Researcher: The target is a bacterial ClbS/DfsB family four-helix bundle protein: MTLQEIIADIHALNEDLEAYERKYGVLSETFYESYTSGEEPEDDTWMPDWADWAGAYKILFRRREQYPRAIQALRE

The starting binder is a nanobody, numbered sequentially along its chain: QLQLVESGGGLVQAGGSMRLSCAASGSFFGDRQGWHRQAPGKQRELVAAIRGGRTLADDSVKGRFTISRDNTKNTVYLQMNSLKVEDTAVYYCARRTMFMSGGDYWGQGTQVTVSS

Folding the sequences together gives this model.
């Protein structure tokens, strides 16, 4: 991925995560810890949100891992 | 009333390709649409999502799967290439409103089976 693509993804993912954080009243890292431990939503209508939220958070972590490498490549 | 209908699943050999479709009955202004999958005994996981022309994909499928949207047909597609046995799952189309809950929908799911 290019640096520009990484930054654009980070910005878009943060917007998606913030919307979920406002909707469910917890920060994404708290949600993700519960989700990956196997905790299921009390209401099946929340499952699309929770699956999407968890996936977005996982991708954000990957983009933040990629960013330092892309910066290092640029400075060389 | 908004409904999502998945189609295009079935049996395919490893290395093969398949295209999933998700037709919606309503327009989708500023909404996030996605594909999720659930393998037996696993939690449902996000595969790919699209919003405002920007796409995201899980690392396990990035470069192999492509999500796209045709607004004239109100349809979202998942093009799956280089399929692997671990891609075997029920695939669900999902739609989320950006601002408020209550507009989120799942389709009924379509089975994708990848044989070695």

Modeller: All structures and binding outcomes here are computed predictions, not measurements.

Researcher: Does mutating the binder's arginine 54 to leucine reduce its affinity for the target?

Modeller: Yes, predicted affinity falls. Arg54, in CDR2, forms a salt bridge with target Asp9 and rests against target Ala12. Leucine cannot pair with an acid, but the variant has no reliable pose, so the cause is uncertain. The starting design stays.

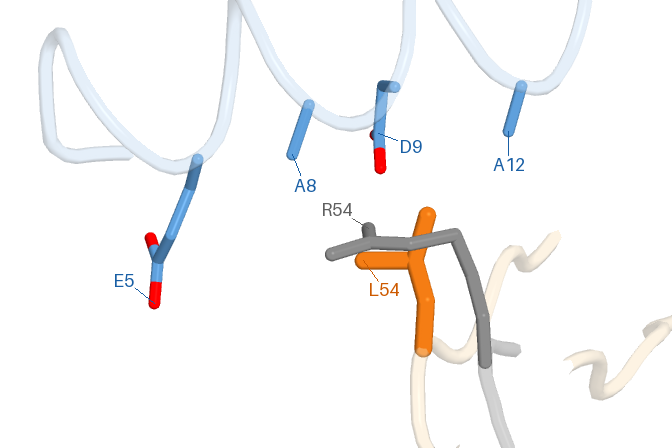
Arginine 54 to leucine, with the old side chain gray, the new one orange, and target Glu5, Ala8, Asp9 and Ala12 blue. Dashes in these pictures mark polar contacts in a single prediction; the description keeps to bonds found in a majority of the models.

Researcher: Give me a call on aspartate 104 to lysine, in CDR3: keep, cut or indifferent?

Modeller: Cut; modelled binding worsens. Binder Asp104 sits near the like charge of target Asp49, so a positive side chain might seem attractive. Yet the lysine variant cannot be placed with confidence, which suggests that opposite charge alone is not enough here.

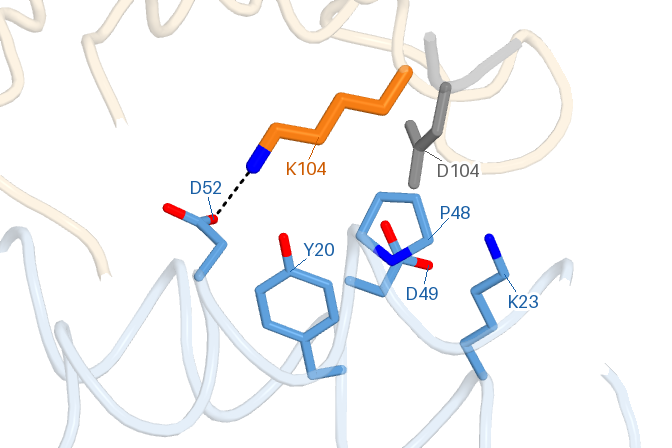
Aspartate 104 to lysine, beside target Tyr20, Lys23, Pro48, Asp49 and Asp52.

Researcher: True or false: leucine 56 to isoleucine, in CDR2, would cost some binding.

Modeller: False; it is predicted to gain binding, and becomes the best design so far. Leu56 lies against target Asp9 and Leu13, while isoleucine keeps only Leu13. Binder Asp59 gains a hydrogen bond to target Gln66 but loses its salt bridge to target Arg62, and binder His36 loses a hydrogen bond to the target's Asp52 backbone. Branching nearer the backbone may fit this helix better, though these mixed changes do not clearly explain the gain.

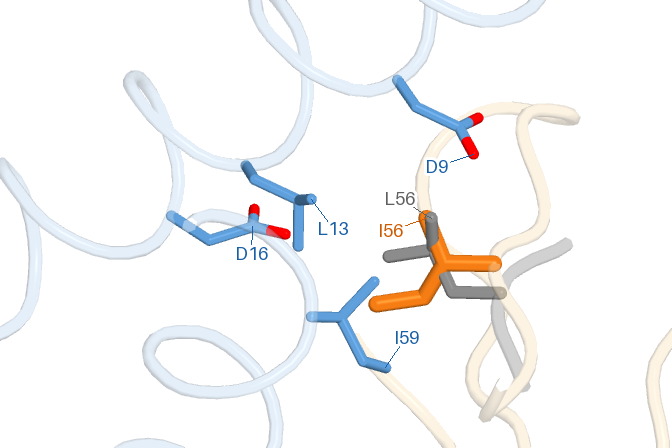
Leucine 56 to isoleucine, with target Asp9, Leu13, Asp16 and Ile59.

Researcher: With Ile56 carried forward, is glycine 102 to phenylalanine expected to keep, gain or lose binding?

Modeller: It is expected to lose binding. Neither residue makes a lasting target contact from this CDR3 position. However, binder Arg96 loses its salt bridge to target Asp52, and binder Met98 comes away from target Asp16. Replacing flexible glycine with a bulky residue may reshape the loop.

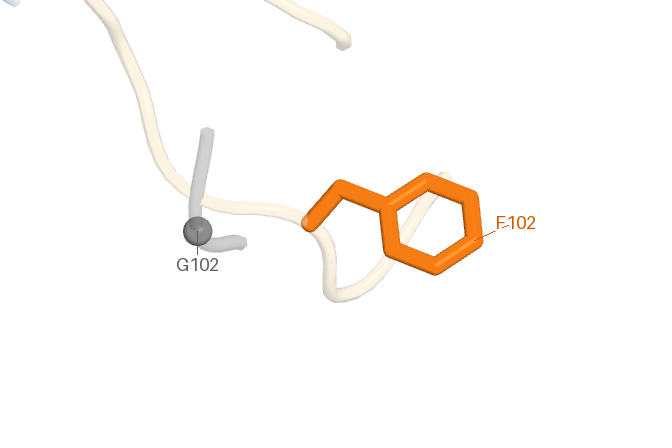
Glycine 102 to phenylalanine, with no target residue near enough to draw.

Researcher: Explain what arginine 54 to valine does to binding.

Modeller: It impairs predicted binding. In the best design so far, Arg54 only grazes target Ala12, and the valine variant has no dependable pose. So faint a contact does not explain the loss, although arginine's charge may suit the acidic surface nearby.

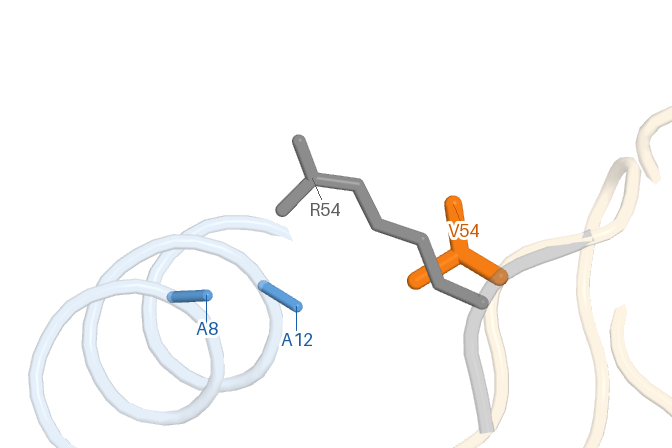
Arginine 54 to valine, near target Ala8 and Ala12.

Researcher: Does aspartate 58 to glutamate, in CDR2, reduce affinity?

Modeller: Yes, computed affinity drops. Binder Asp58 forms salt bridges with target Lys58 and Arg62. Glutamate keeps the charge but adds a carbon, so the site may prefer a short side chain. Without a trustworthy pose for the variant, that remains an inference.

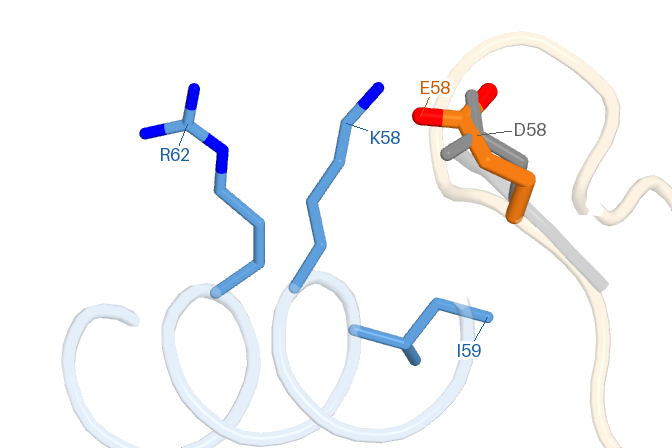
Aspartate 58 to glutamate, with target Lys58, Ile59 and Arg62.

Researcher: Keep, cut or indifferent on aspartate 58 to valine?

Modeller: Cut; predicted binding is far worse. Valine has no charge to offer target Lys58 and Arg62, and no convincing pose emerges. A hydrophobic group is probably a poor substitute for a small acid beside these basic residues.

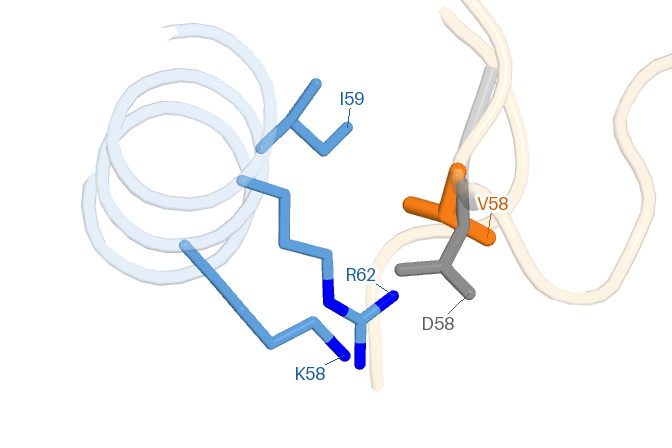
Aspartate 58 to valine, laid onto the earlier design's pose beside target Lys58, Ile59 and Arg62.

Researcher: True or false: aspartate 104 to asparagine would cost the binder some binding.

Modeller: False; the predicted gain is large, and Asn104 joins Ile56 in the best design so far. Aspartate pairs with target Lys23 at this stage but still sits near target Asp49. Asparagine instead hydrogen bonds to target Tyr20 and Asp49, and its backbone also bonds to Asp49. The likely benefit is that a similarly sized, neutral amide donates hydrogen bonds where the acid is repelled.

Elsewhere, binder Arg51 and Arg96 gain hydrogen bonds to the target backbone at Ala12 and Asp16 respectively, and binder Asp59 recovers its bridge to target Arg62. In exchange, Arg96 gives up bridges to target Asp49 and Asp52, and binder Arg32 stops packing against Asp52.

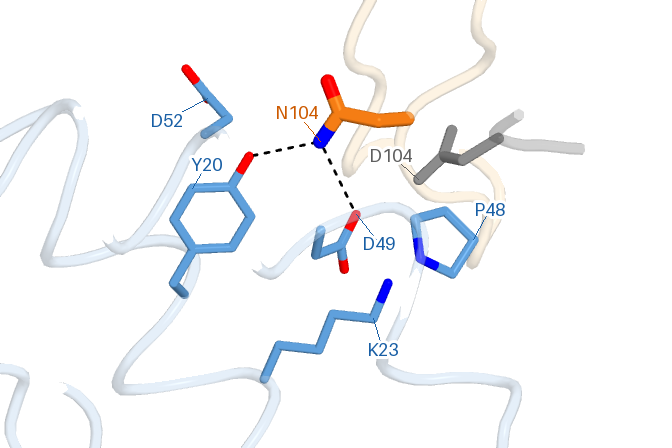
Aspartate 104 to asparagine, among target Tyr20, Lys23, Pro48, Asp49 and Asp52.

Researcher: Should arginine 32 to glutamine, in CDR1, keep, gain or lose binding?

Modeller: It is predicted to lose a great deal. Binder Arg32 lies against target Asp16 and forms salt bridges with both Asp16 and Asp52. The variant's placement is uncertain, but neutral glutamine cannot supply the charge that links these two acids, which probably accounts for the loss.

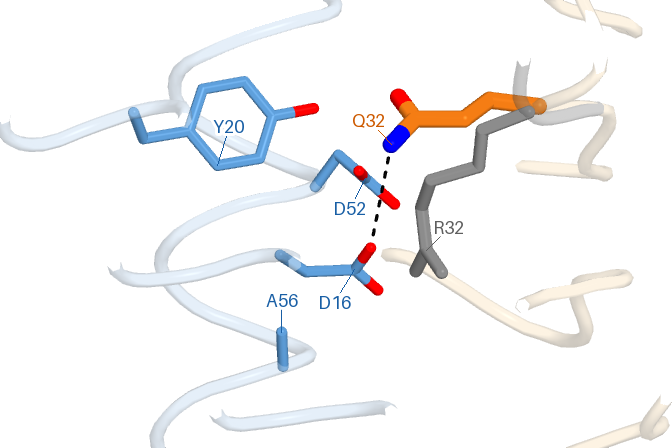
Arginine 32 to glutamine, with target Asp16, Tyr20, Asp52 and Ala56.

Researcher: What does aspartate 58 to phenylalanine do to binding?

Modeller: It severely impairs modelled binding. Binder Asp58 now only brushes target Lys58 and Ile59, so broken salt bridges cannot be the whole explanation. The variant gives no reliable pose; as with glutamate and valine, I infer that being both small and acidic matters here.

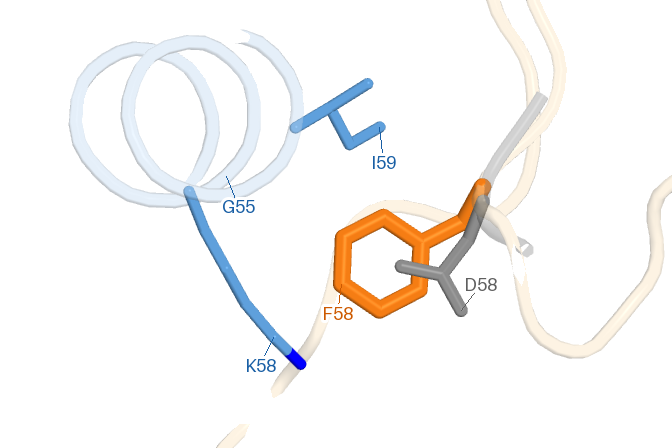
Aspartate 58 to phenylalanine, laid onto the earlier design's pose near target Gly55, Lys58 and Ile59.

Researcher: Does asparagine 104 to isoleucine reduce the binder's affinity?

Modeller: Yes, it lowers predicted affinity. Isoleucine keeps the backbone hydrogen bond to target Asp49 and nestles against target Pro48, Asp49 and Asp52, but loses the side-chain bonds to target Tyr20 and Asp49. Among other shifts, target Arg62 switches from binder Asp59 to binder Asp58. The added packing apparently cannot replace the amide's bonds.

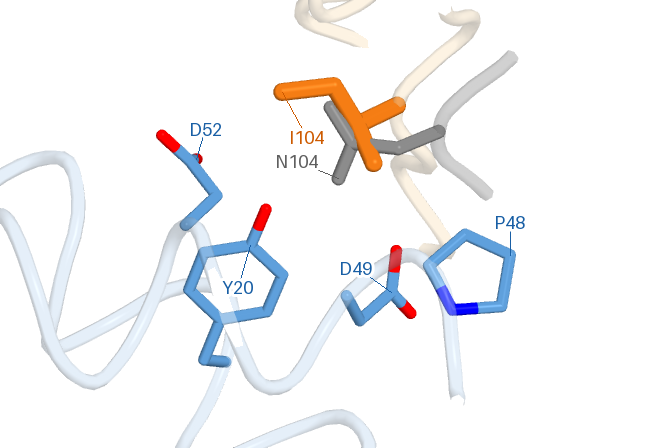
Asparagine 104 to isoleucine, with target Tyr20, Pro48, Asp49 and Asp52.

Researcher: What is your call on alanine 57 to tyrosine, in CDR2?

Modeller: Keep; predicted binding improves, so the best design so far now carries Ile56, Tyr57 and Asn104. Alanine and tyrosine both hydrogen bond to target Arg63 through their backbone, and the ring adds no contact. Binder Lys62 is no longer near the like charge of target Arg63, which may help, while binder His36 loses its packing against target Ala51. The contacts leave the gain largely unexplained.

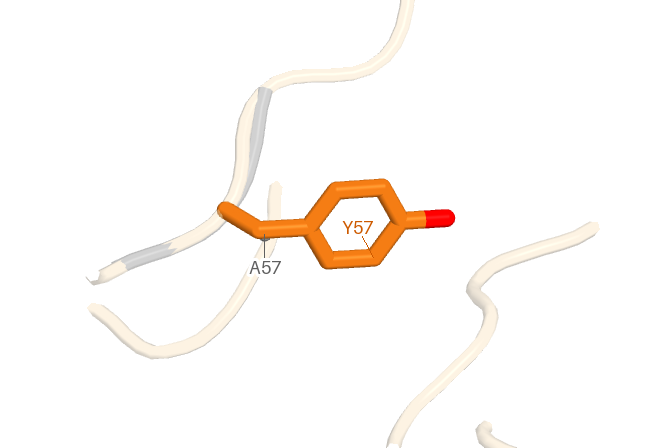
Alanine 57 to tyrosine, with no target residue close enough to draw.

Researcher: True or false: asparagine 104 to arginine would cost some binding.

Modeller: True, and the computed loss is large. Binder Asn104 now rests against target Pro48 as well as bonding to target Tyr20 and Asp49. The arginine variant cannot be positioned reliably. Like lysine, it may be too long for this site despite the nearby acids.

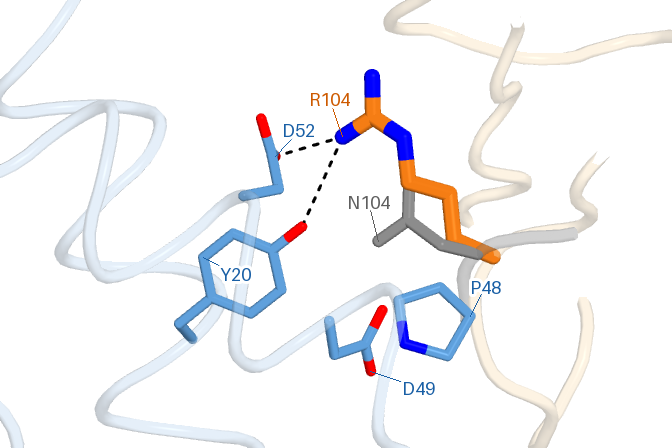
Asparagine 104 to arginine, beside target Tyr20, Pro48, Asp49 and Asp52.

Researcher: Is asparagine 104 to leucine expected to keep, gain or lose binding?

Modeller: It is expected to lose heavily. Leucine touches target Asp52 but gives up all of asparagine's contacts, including the backbone hydrogen bond to target Asp49. Binder Arg96 also loses its contacts with target Tyr20 and the Asp16 backbone. This wider disruption may be why leucine fares worse than isoleucine.

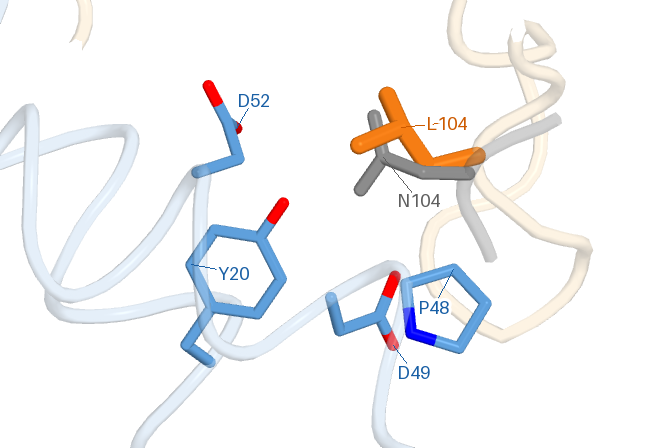
Asparagine 104 to leucine, near target Tyr20, Pro48, Asp49 and Asp52.

Researcher: Explain what arginine 54 to leucine does when the trial starts from the best design so far.

Modeller: It greatly impairs predicted binding. Arginine only skims target Ala12, whereas leucine meets target Met1, Glu5, Asp9 and Arg63 in a shifted pose. Binder Arg32 moves its packing from target Asp16 to Leu13, binder His36 leaves target Asp52, and binder Glu45 loses its salt bridge to target Lys58. The new contacts seem to come at the expense of a better overall arrangement.

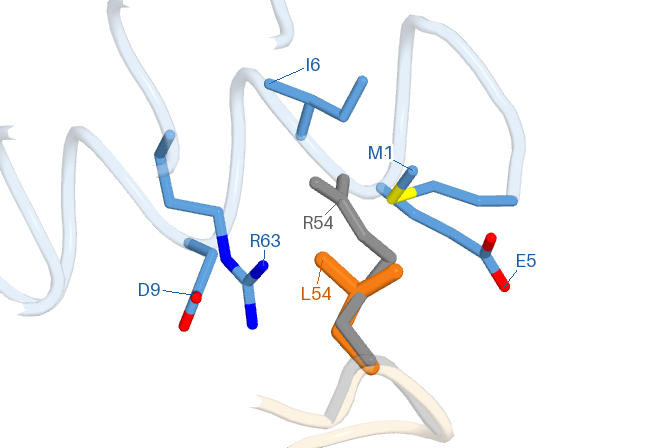
Arginine 54 to leucine, with the old binder laid onto the new pose beside target Met1, Glu5, Ile6, Asp9 and Arg63.

Researcher: Does asparagine 104 to alanine reduce affinity?

Modeller: Yes, modelled affinity declines. Alanine retains the backbone hydrogen bond to target Asp49 and touches target Asp52, but loses the side-chain bonds to target Tyr20 and Asp49 and the contact with target Pro48. Binder Arg96 gains a salt bridge to target Asp16, apparently not enough to compensate. Small size alone does not seem to satisfy this position.

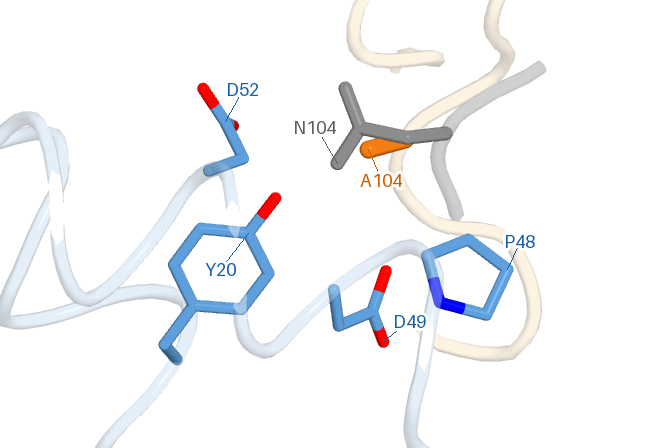
Asparagine 104 to alanine, with target Tyr20, Pro48, Asp49 and Asp52.

Researcher: Keep, cut or indifferent on arginine 51 to phenylalanine, in CDR2?

Modeller: Cut; predicted binding worsens sharply. Binder Arg51 forms salt bridges with target Glu15 and Asp16 and a hydrogen bond to the target's Ala12 backbone. Phenylalanine merely leans on Ala12. This acidic stretch of helix appears to need the charge and hydrogen bond donors that the ring lacks.

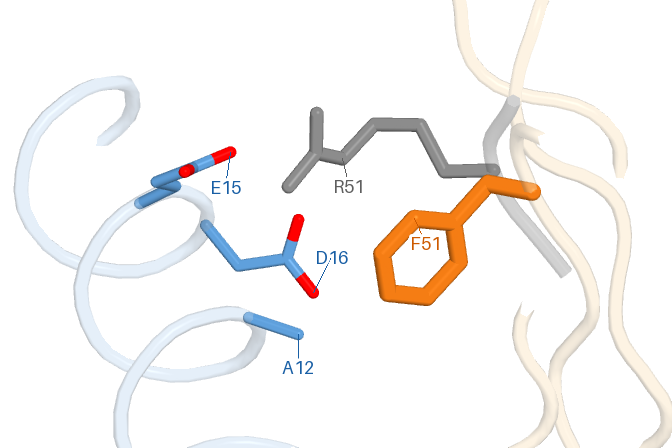
Arginine 51 to phenylalanine, beside target Ala12, Glu15 and Asp16.

Researcher: True or false: methionine 98 to glycine, in CDR3, would cost some binding.

Modeller: False; predicted binding is about the same, and the mutation is not carried forward. Binder Met98 sits against target Ala19, whereas glycine makes no persistent contact. The bridge from binder Glu45 to target Lys58 also disappears, suggesting that neither contact is essential.

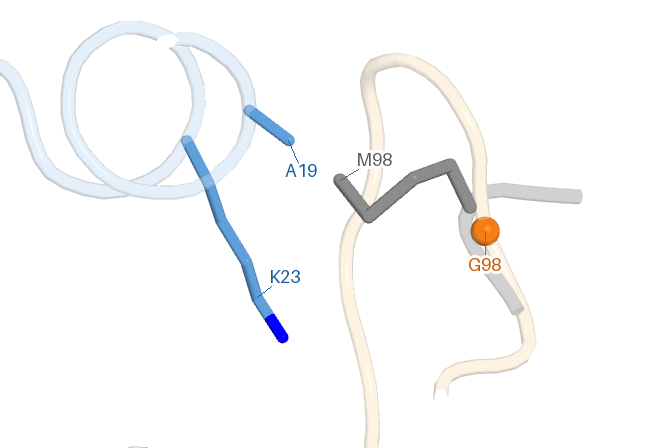
Methionine 98 to glycine, near target Ala19 and Lys23.

Researcher: With Tyr57 now in the binder, should asparagine 104 to isoleucine keep, gain or lose binding?

Modeller: It is again predicted to lose binding. Isoleucine contacts target Pro48 and Asp52 and keeps the backbone bond to target Asp49, but the amide's hydrogen bonds are gone. Binder His36 and Leu46 also come away from target Asp52 and Ala56 respectively. The preference for asparagine holds with or without Tyr57.

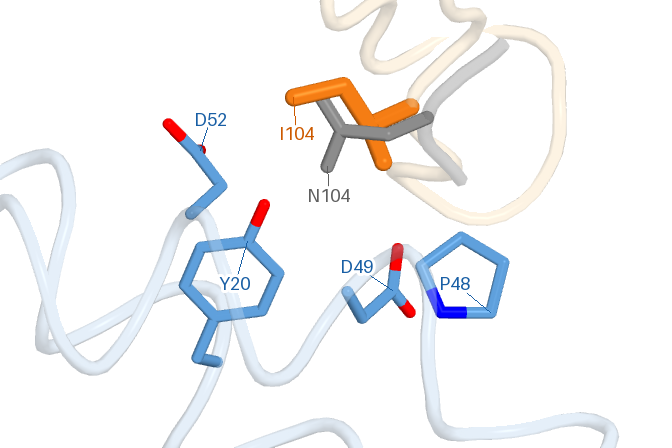
Asparagine 104 to isoleucine, among target Tyr20, Pro48, Asp49 and Asp52.

Researcher: Which design is best overall?

Modeller: The one combining leucine 56 to isoleucine, alanine 57 to tyrosine and aspartate 104 to asparagine. It is predicted to bind far better than the start, with a confidently modelled interface. Its sequence is: QLQLVESGGGLVQAGGSMRLSCAASGSFFGDRQGWHRQAPGKQRELVAAIRGGRTIYDDSVKGRFTISRDNTKNTVYLQMNSLKVEDTAVYYCARRTMFMSGGNYWGQGTQVTVSS

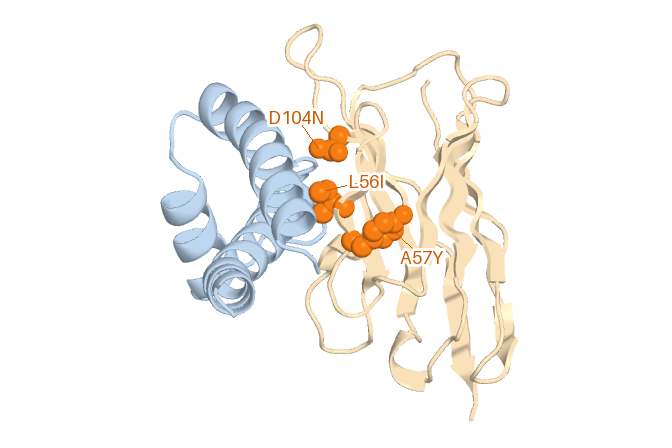
The whole final complex, with the target pale blue, the binder pale orange and the side chains that differ from the start as orange spheres.

Researcher: What does this target want from a binder?

Modeller: The predictions favor arginines at binder positions 32 and 51, facing the target's acidic Glu15, Asp16 and Asp52. At binder position 104 they favor asparagine, a compact, neutral partner for target Tyr20 and Asp49. In CDR2 they prefer isoleucine at 56, against target Leu13 and Ile59, and aspartate at 58, near the target's basic residues. Binder Arg54 and Tyr57 are preferred too, for less evident reasons.

Binder Arg96 and the framework residues His36, Leu46, Asp59 and Trp106 also contribute to the modelled interface, though no trial tests them, while the Met98 side chain appears dispensable.

The predictions disfavor removing the charge at binder position 32 or 51, hydrophobic replacements at 54, 58 or 104, a longer acid at 58, a charge of either sign at 104, and a bulky ring at 102. Added packing does not improve predicted binding here when it displaces well-placed hydrogen bonds or shifts the pose.